Interviewer: A loop methionine stands out at this site, touched by both chains of an antibody Fv. It belongs to an Activator of Hsp90 ATPase homologue 1/2-like C-terminal domain-containing protein from the Bacteroidota/Chlorobiota group.

The target is: MDSFELTCVFPVSASYLYNAWLDSETHSLFTGGMAAIEPRIDSYFTAWNGYITGKIVELDPPKRILMHWRTTDFPAEAENSLLELTLEEISSGCQLTLRHTEIPKGQGSQYLKGWDLHYFIPMKVYFSTLLN

The starting Fv is: VH: EVKLVESGGGLVKPGGSLKLSCAASGFTFSESFMSWVRQTPEKRLEWVATIAQNSSFKYSLDSVKGRFTFFRDNARNTLYLQMSSLRSEDTAMYFCSRSEGGLPFDYWGQGTLVTVSS VL: DVLMTQTPLSLPVGLGDQASISCRSSQSLLGPFGGKALEWYLQKPGQSPKLLIYKASKRASGVPDRFSGSGSGTDFTLKISRVEAEDLGVYYCFQSLGLTFTFGGGTKLEIK

This is the structural model for those sequences.
């Protein structure tokens, strides 16, 4: 099983980022791929036009989101990975810590790079344009 | 067996309105993305609109925003397209389609013809 | 918007010949985490389109192995190794990246 932790800072409040992640329209806009997600424990979600699927496991608004997470690249028999987002208010905005564990062996570096390229970078662009 | 049946097409004058329906069966409708795709008389295919499983996200072609609304009724396994302010360029065969398991438009209905003509 | 350009527009072939259809996108179709957001559809005369290839190279259920898809980035190809009468119709490429989706203009495969 592969795992890693990433940290990124965004120029919005923790509450704003928390709600944006869990909102279908905003999640779709900041990634550029269609998402369907809602802030309800045990609800299923999709992101990136169905490439990503999962289930909300725990919510501690506005600090924490815990999810089961998989892609269409997971082996059919593999269990879902575990994705944890923790959000902390800081002076320059919100620090997001992303912990991704129980990833199928050999896929860790793919998702490590993917979080930066397909989430953090487009999120920074999106959130930077909101208050102008 | 997956089945999608469109209805509600017809002849309408420019500026008119029309409501299309798509009746679905043979799959769990509430777990699929549903879309409208149209084919022009020149045989060009154009995506029109997509709606998420529980209607939590909707997106459509820019040229139809403000003129077309679309919605789904998961209790009746039916997808709808309400068209208004119709123009000649909206003339097409309208298909509804399903997307499931990362497969875009894996099933299509047979279509319903909309003709906008004076 | 992502423009999708197909060539040729019409492709007359003999039965048993190889056929090759090109699709070019105005921007890369590399999706999140390495996916390829390119599909091919076949519309036979009088029928609705049917999914043929997804993720650029994967055959949909029931599609014969004489159909193969390849390509990456902005350039994609559909090949039919030995054309049969049932393969006649219009082939469309399609991009499924992002929030707006676009089709190519179509390639009509017909017997010469």
């Amino acid at each position: 099983m592969d795992s890693f932790e990433l940290t990124c800072v965004f120029p919005v409040s923790a509450s704003y980022l928390y709600n944006a992640w869990l909102d279908s329209e905003t999640h779709s806009l900041f990634t550029g791929g269609m998402a369907a997600i809602e802030p309800r424990i045990d609800s299923y979600f999709t992101a990136w036009n169905g490439y990503i699927t999962g289930k909300i496991v725990e919510l501690d608004p506005p600090k924490r989101i815990l999810m089961h997470w998989r892609t269409t690249d997971f082996p059919a028999e593999a269990e879902n990975s575990l994705l944890e987002l923790t959000l902390e208010e800081i002076s320059s905005g919100c620090q997001l810590t992303l912990r991704h564990t129980e990833i199928p062996k050999g896929q860790g570096s793919q998702y490590l790079k993917g979080w930066d390229l397909h989430y953090f970078i487009p999120m920074k662009v999106y959130f930077s344009t909101l208050l102008n | 067996e997956v089945k999608l049946v469109e209805s509600g097409g017809g002849l309408v004058k420019p500026g008119g309105s029309l409501k299309l329906s798509c009746a679905a069966s043979g799959f769990t409708f509430s777990e699929s993305f549903m879309s409208w795709v149209r084919q022009t008389p020149e045989k060009r295919l154009e995506w029109v609109a997509t709606i998420a499983q529980n209607s939590s996200f909707k997106y459509s072609l820019d040229s139809v925003k403000g003129r077309f609304t679309f919605f789904r009724d998961n209790a009746r396994n039916t997808l709808y397209l309400q068209m208004s302010s119709l123009r000649s360029e909206d003339t097409a065969m309208y298909f509804c389609s399903r997307s499931e398991g990362g497969l875009p438009f894996d099933y299509w209905g047979q279509g319903t013809l909309v003709t906008v003509s004076s | 918007d992502v423009l999708m350009t197909q060539t040729p527009l019409s492709l007359p072939v003999g039965l048993g010949d190889q056929a090759s259809i090109s699709c070019r996108s105005s921007q890369s179709l590399l999706g999140p985490f390495g996916g390829k957001a390119l599909e091919w559809y076949l519309q036979k005369p009088g029928q609705s389109p049917k999914l043929l290839i997804y993720k650029a190279s994967k055959r949909a259920s029931g599609v014969p192995d004489r159909f193969s898809g390849s390509g990456s980035g902005t350039d994609f190809t559909l090949k039919i190794s030995r054309v049969e009468a049932e393969d006649l119709g219009v082939y469309y490429c399609f991009q499924s990246l992002g929030l707006t989706f676009t089709f190519g203009g179509g390639t009509k495969l017909e017997i010469k």

Designer: Every structure and binding effect here is computed, and none is measured. H: and L: mark the antibody's heavy and light chains, target residues have no prefix, and numbering is sequential along each chain. Each mutant is compared with its parent, the best design so far. Mutations come in pairs, so neither alone can take the credit or blame.

Interviewer: H:Gly102 in CDR-H3 grazes Gly50, and L:Phe101 in CDR-L3 rests against that methionine, Met34, and Asn49. True or false: H:Gly102Tyr with L:Phe101Trp strengthens binding.

Designer: False; predicted binding gets weaker. No reliable pose emerges, but both residues grow, so crowding is plausible.

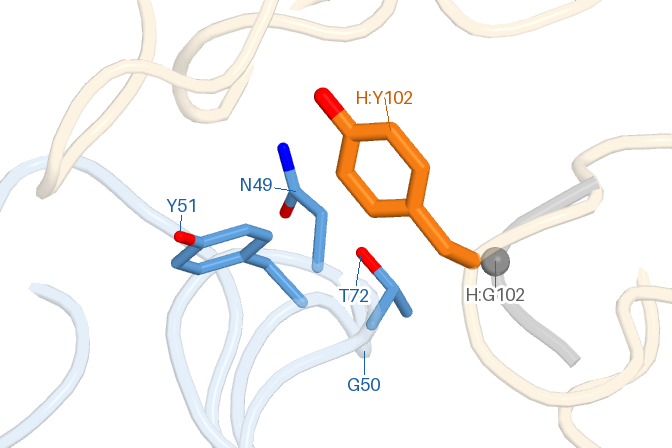
H:Gly102Tyr is shown with the old residue gray, the new one orange, and target residues including Asn49 and Gly50 blue. Throughout, dashed lines are the polar contacts of just the one model drawn; the text goes by what most predictions agree on, which may be fewer bonds.

Interviewer: H:Ser56 in CDR-H2 hydrogen-bonds to Ser24. Is the interaction likely to be reinforced by H:Ser56Lys, plus H:Gly102Phe beside Gly50?

Designer: No, it is predicted to be undermined. The geometry is uncertain, though lysine may overshoot serine's short hydrogen bond, and another ring replaces the glycine.

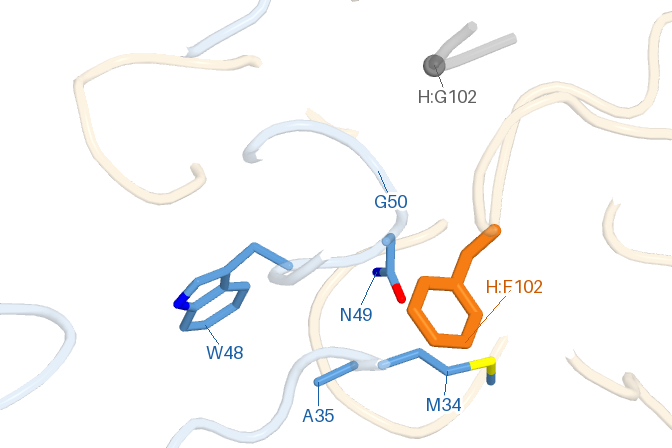
H:Gly102Phe is overlaid on the parent's pose near Trp48, Asn49 and Gly50.

Interviewer: H:Phe57 in CDR-H2 covers Ser24, Glu25, Ser28 and Met34, while L:Gly31 in CDR-L1 brushes His118. Do H:Phe57Leu and L:Gly31Thr make the association less stable?

Designer: Yes, the modelled association is less stable. Its contacts are unresolved, but leucine may cover that helix less well than a flat ring.

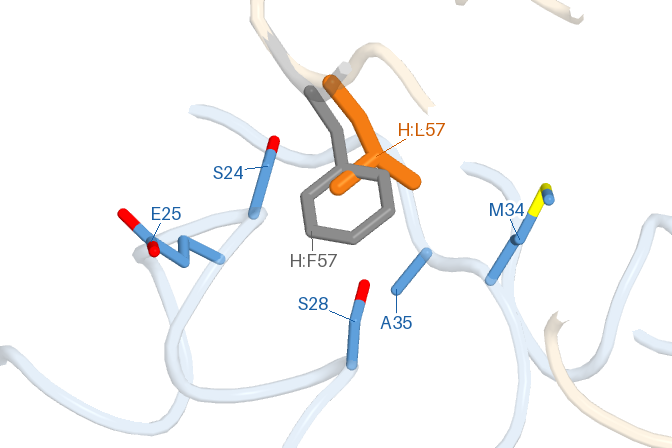
H:Phe57Leu appears with Ser24, Glu25, Ser28 and Met34.

Interviewer: In CDR-L3, the L:Gly98 backbone hydrogen-bonds to Asn49. L:Leu99 lies along Gly32, Gly33 and Met34, bonding backbone to backbone with Gly32. Would I regret ordering L:Gly98Ser with L:Leu99Arg?

Designer: Probably; computed binding gets worse. Without a dependable structure, I can only suggest that a long, charged arginine suits this uncharged loop poorly.

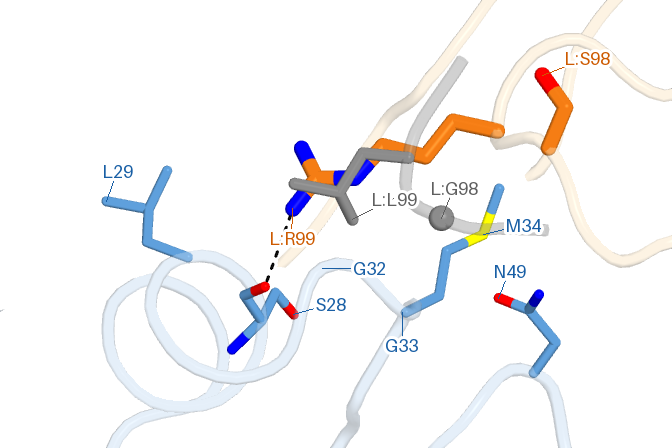
L:Gly98Ser and L:Leu99Arg are drawn with Gly32, Gly33, Met34 and Asn49.

Interviewer: H:Thr50 in CDR-H2 touches Met34, as H:Phe57 does. Would H:Thr50Leu with H:Phe57Met help or hurt?

Designer: Hurt, the prediction says. The placement is unclear, but leucine might crowd Met34, and flexible methionine lacks the ring's broad face.

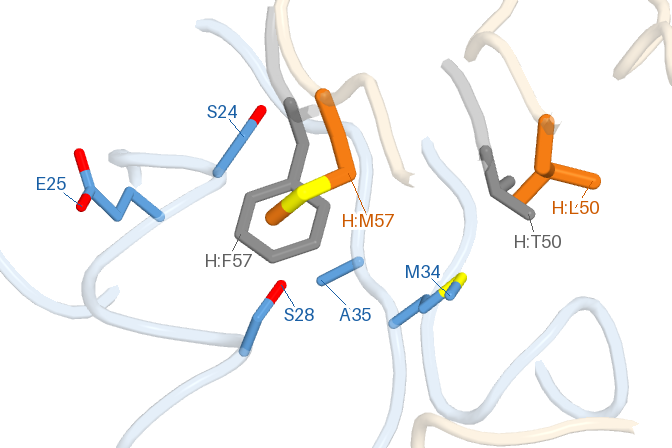
H:Thr50Leu and H:Phe57Met appear with Glu25, Ser28 and Met34.

Interviewer: L:Pro32 in CDR-L1 sits against Trp48 and His118. What does L:Pro32Phe do to binding, together with L:Leu99Trp on the Met34 loop?

Designer: The pair weakens predicted binding and gives no trustworthy pose. Both aromatics may be too bulky, and losing proline could loosen CDR-L1.

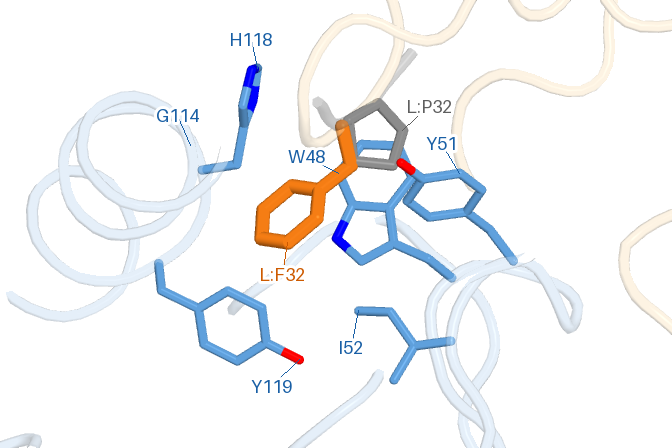
L:Pro32Phe is shown with Trp48, Tyr51 and His118.

Interviewer: H:Ala52 in CDR-H2 only just reaches Ala36, as L:Gly31 does His118. True or false: H:Ala52Pro with L:Gly31Leu strengthens binding.

Designer: True, predicted binding improves, and this becomes the parent. L:Leu31 meets Tyr51, while H:Pro52 still only skims Ala36. Elsewhere, H:Tyr59 gains a hydrogen bond to Ser28, and H:Phe57 leaves Ser28 and Met34. Leucine may help by burying aromatic surface, and proline by stiffening its loop.

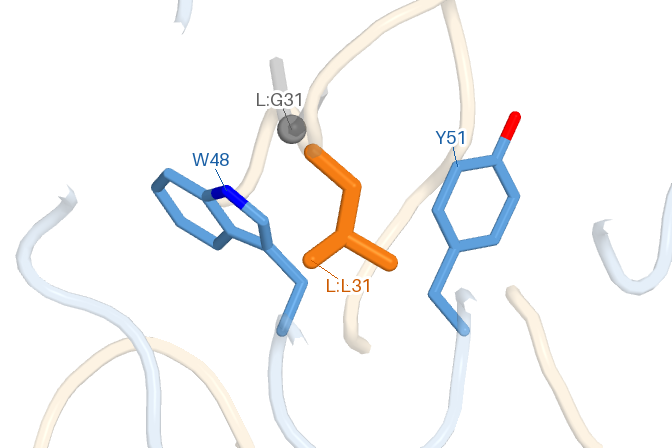
L:Gly31Leu is drawn beside Trp48 and Tyr51.

Interviewer: L:Leu31 now touches Tyr51, and L:Phe101 still contacts Met34 and Asn49. Are L:Leu31Ile and L:Phe101Tyr likely to reinforce the interaction?

Designer: No, it is predicted to stay about the same, so the parent stands. Isoleucine keeps the Tyr51 contact. The new tyrosine hydrogen-bonds to Asn49, but the L:Ser96 backbone stops doing so, which may be an even trade.

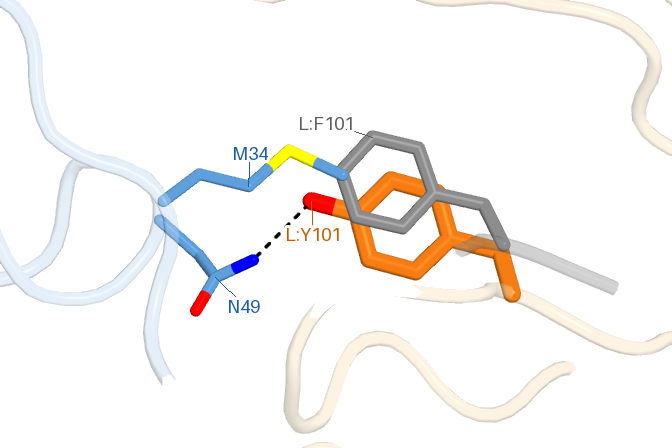
L:Phe101Tyr appears with Met34 and Asn49.

Interviewer: H:Phe57 leans on Glu25. L:Phe33 in CDR-L1 nestles among Tyr51, Ile52, Trp69, Tyr111, Gly114 and Trp115. Do H:Phe57Lys and L:Phe33Asn make the association less stable?

Designer: Yes, far less stable in the prediction. No convincing pose results, but small, polar asparagine probably cannot fill that largely aromatic pocket.

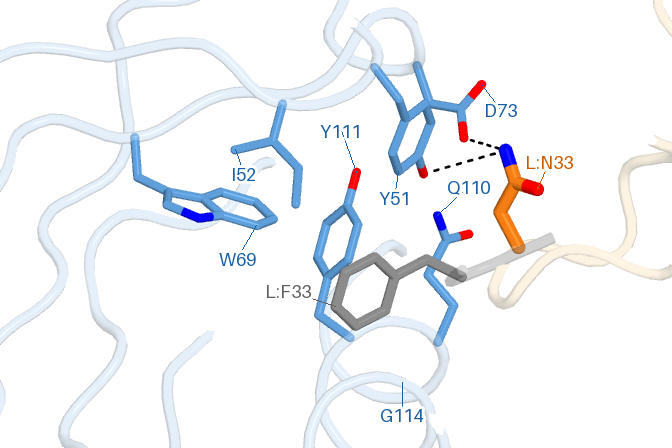
L:Phe33Asn is shown with Tyr51, Ile52, Trp69 and Tyr111.

Interviewer: H:Pro52 skims Ala36, and the L:Gly98 backbone bonds to Asn49. Is H:Pro52Glu with L:Gly98Ser something I'd regret ordering?

Designer: Probably; binding is expected to worsen. The new contacts are uncertain. Glutamate may bring charge too near nonpolar Ala36, or CDR-L3 may need glycine's backbone freedom.

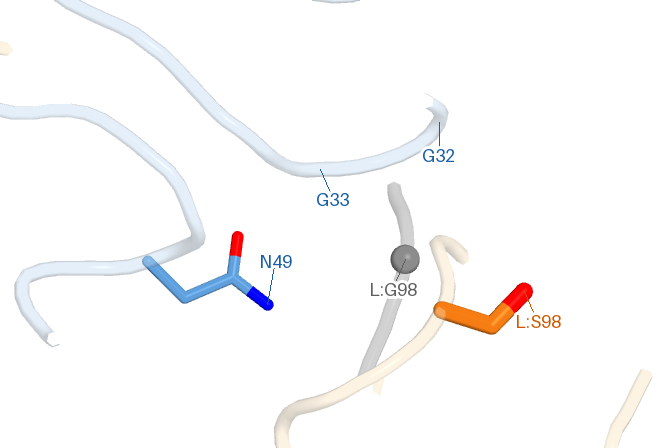
L:Gly98Ser is overlaid on the parent's pose near Gly32, Gly33 and Asn49.

Interviewer: L:Pro32 touches Trp48 and His118, with a backbone hydrogen bond to Tyr51. L:Leu97 in CDR-L3 brushes Trp48 and Asn49. Would L:Pro32Gly with L:Leu97Phe help or hurt?

Designer: Hurt, as modelled, with no settled pose. Glycine gives up both proline's rigidity and its contact surface, which could contribute.

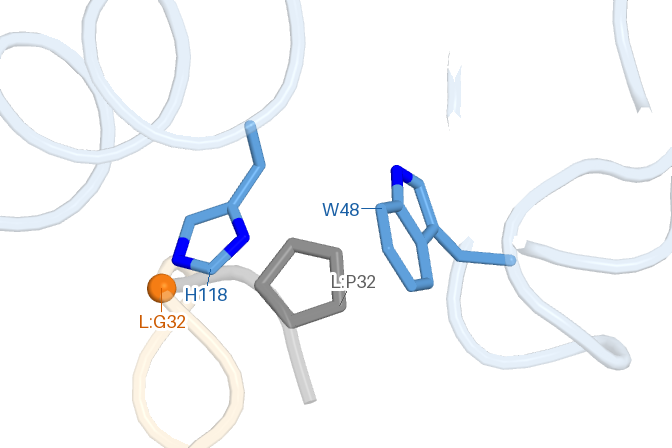
L:Pro32Gly appears beside Trp48 and His118.

Interviewer: H:Phe33 in CDR-H1 lies against Met34 and Ala36, and L:Phe101 against Met34 and Asn49. What do H:Phe33Tyr and L:Phe101Leu do to binding?

Designer: They greatly strengthen predicted binding, and both carry forward. Each still touches Met34, and the tyrosine adds a hydrogen bond to Thr46 on a target strand. In CDR-L2, L:Lys55 takes over from L:Lys58 at Thr72 and Asp73. The Thr46 bond may anchor the heavy chain, while leucine may fit more easily beside Met34.

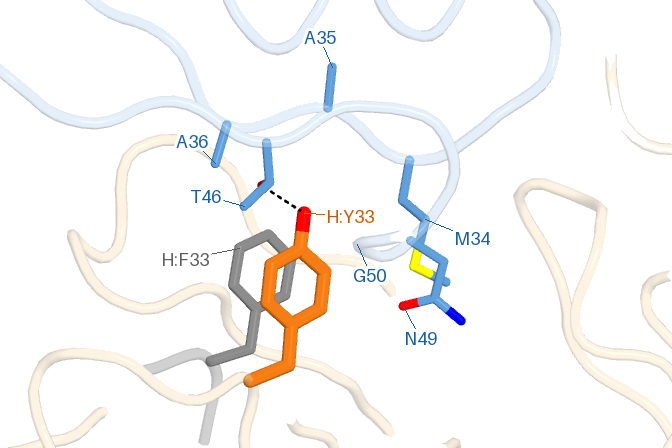
H:Phe33Tyr is drawn with Met34, Ala36 and Thr46.

Interviewer: So H:Tyr33 engages Met34 and Thr46, while L:Leu99 spans Ser28, Gly32, Gly33 and Met34. True or false: H:Tyr33His with L:Leu99Val strengthens binding.

Designer: True, computed binding improves, making this the parent. Histidine keeps the Thr46 hydrogen bond and also presses against that residue. Valine retains only Gly33, and H:Tyr59 loses its bond to Ser28. A compact polar ring may suit Thr46 better, though the contacts don't fully explain the gain.

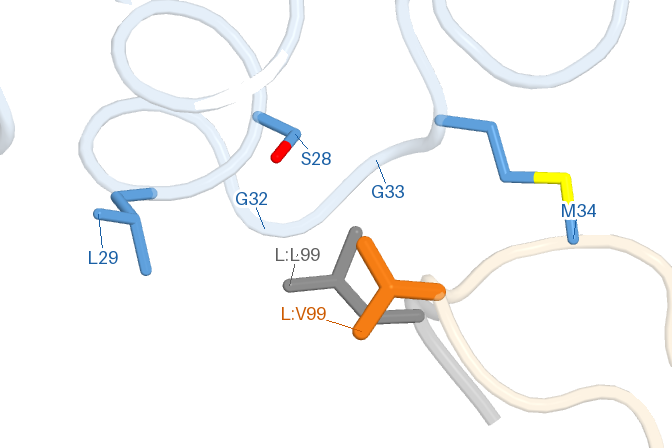
L:Leu99Val appears with Ser28, Gly32, Gly33 and Met34.

Interviewer: H:Tyr59 in CDR-H2 rests on Ser28 and Met34 and hydrogen-bonds to the Ala35 backbone. L:Gly35 in CDR-L1 grazes Asp73. Are H:Tyr59Phe and L:Gly35Leu likely to reinforce the interaction?

Designer: No, it is predicted to be severely undermined. Phenylalanine keeps the packing but has no hydroxyl for Ala35. Leucine reaches Tyr51 and Asp73, while L:Phe33 loses Ile52 and Tyr119. The missing bond, the disturbed pocket or both could be responsible.

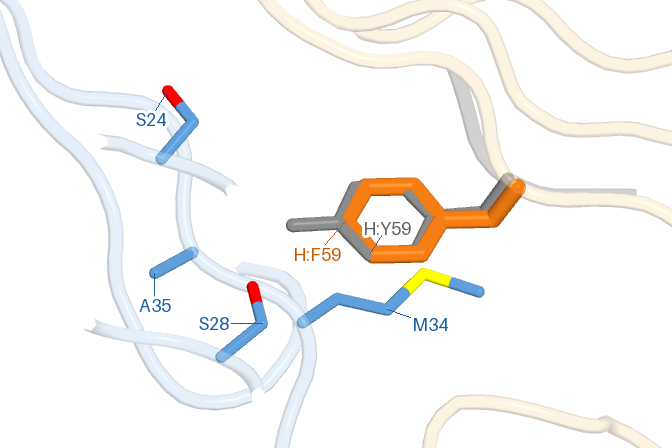
H:Tyr59Phe is shown with Ser28, Met34 and Ala35.

Interviewer: H:His33 hydrogen-bonds to Thr46, and H:Ser56 to Ser24. Do H:His33Phe and H:Ser56Arg make the association less stable?

Designer: Yes, modelled stability falls. Phenylalanine touches Ala36 and Thr46 without a hydrogen bond, and arginine leaves Ser24 for a glancing contact with Glu38. Losing those polar links probably outweighs the bonds gained elsewhere.

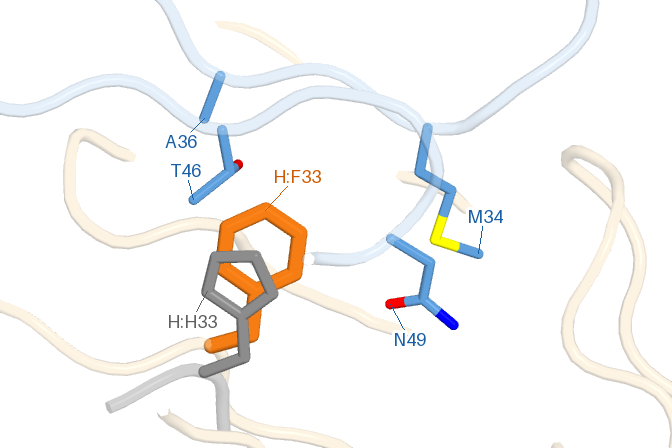
H:His33Phe is drawn with Met34, Ala36 and Thr46.

Interviewer: H:Tyr59 holds Ser28, Met34 and Ala35, and L:Pro32 meets Trp48, Tyr51 and His118. Would I regret ordering H:Tyr59Arg with L:Pro32Met?

Designer: Probably; predicted binding gets much worse. Arginine keeps only Met34. Methionine reaches into the pocket around Trp69, Tyr111 and Trp115, and L:Phe33 loses Tyr51 and Ile52. The neighbors may be competing for that pocket, and the Ala35 bond is again missing.

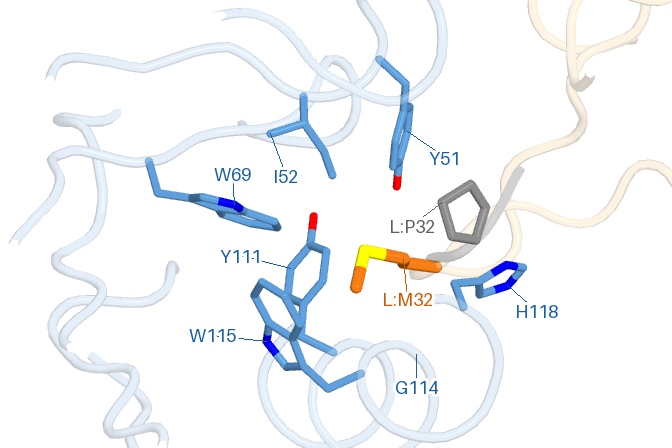
L:Pro32Met appears with Tyr51, Trp69, Tyr111 and Trp115.

Interviewer: Which design comes out best overall?

Designer: The one carrying H:Phe33His, H:Ala52Pro, L:Gly31Leu, L:Leu99Val and L:Phe101Leu. It is predicted to bind far better than the start, and its interface is modelled with confidence.

Its sequence is: VH: EVKLVESGGGLVKPGGSLKLSCAASGFTFSESHMSWVRQTPEKRLEWVATIPQNSSFKYSLDSVKGRFTFFRDNARNTLYLQMSSLRSEDTAMYFCSRSEGGLPFDYWGQGTLVTVSS VL: DVLMTQTPLSLPVGLGDQASISCRSSQSLLLPFGGKALEWYLQKPGQSPKLLIYKASKRASGVPDRFSGSGSGTDFTLKISRVEAEDLGVYYCFQSLGVTLTFGGGTKLEIK

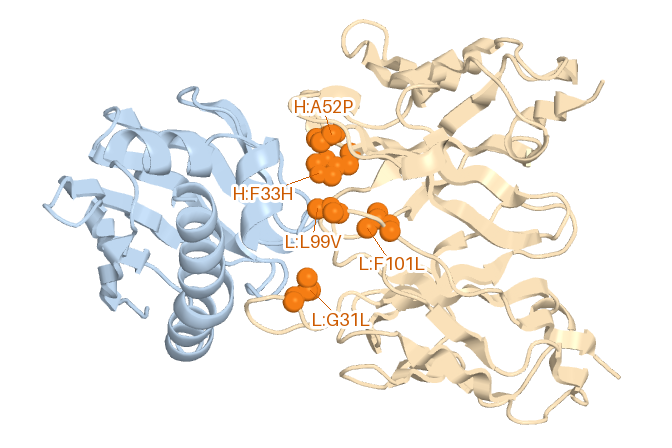
The whole complex shows the target in pale blue and the binder in pale orange, with side chains that differ from the start as orange spheres.

Interviewer: What does this target want from a binder?

Designer: The predictions favor nonpolar coverage of two patches. The aromatic pocket takes L:Phe33, with rigid L:Pro32 and aliphatic L:Leu31 against Trp48 and Tyr51. Met34 is surrounded by framework H:Trp47, H:Thr50, H:Tyr59 and L:Leu101, with compact L:Val99 and H:Pro52 along the same target loop.

Around those patches they favor well-placed polar groups: a hydrogen-bonding ring like H:His33 for Thr46, the H:Tyr59 hydroxyl for Ala35, small H:Ser56 for Ser24, and positive L:Lys55 for Thr72 and Asp73.

With the caution that paired mutations share the blame, they favor keeping the rings of L:Phe33, L:Pro32, H:Phe57 and H:Tyr59. They disfavor bulky replacements for H:Gly102, L:Gly35 or L:Val99, serine in place of L:Gly98, and long, charged side chains in CDR-H2.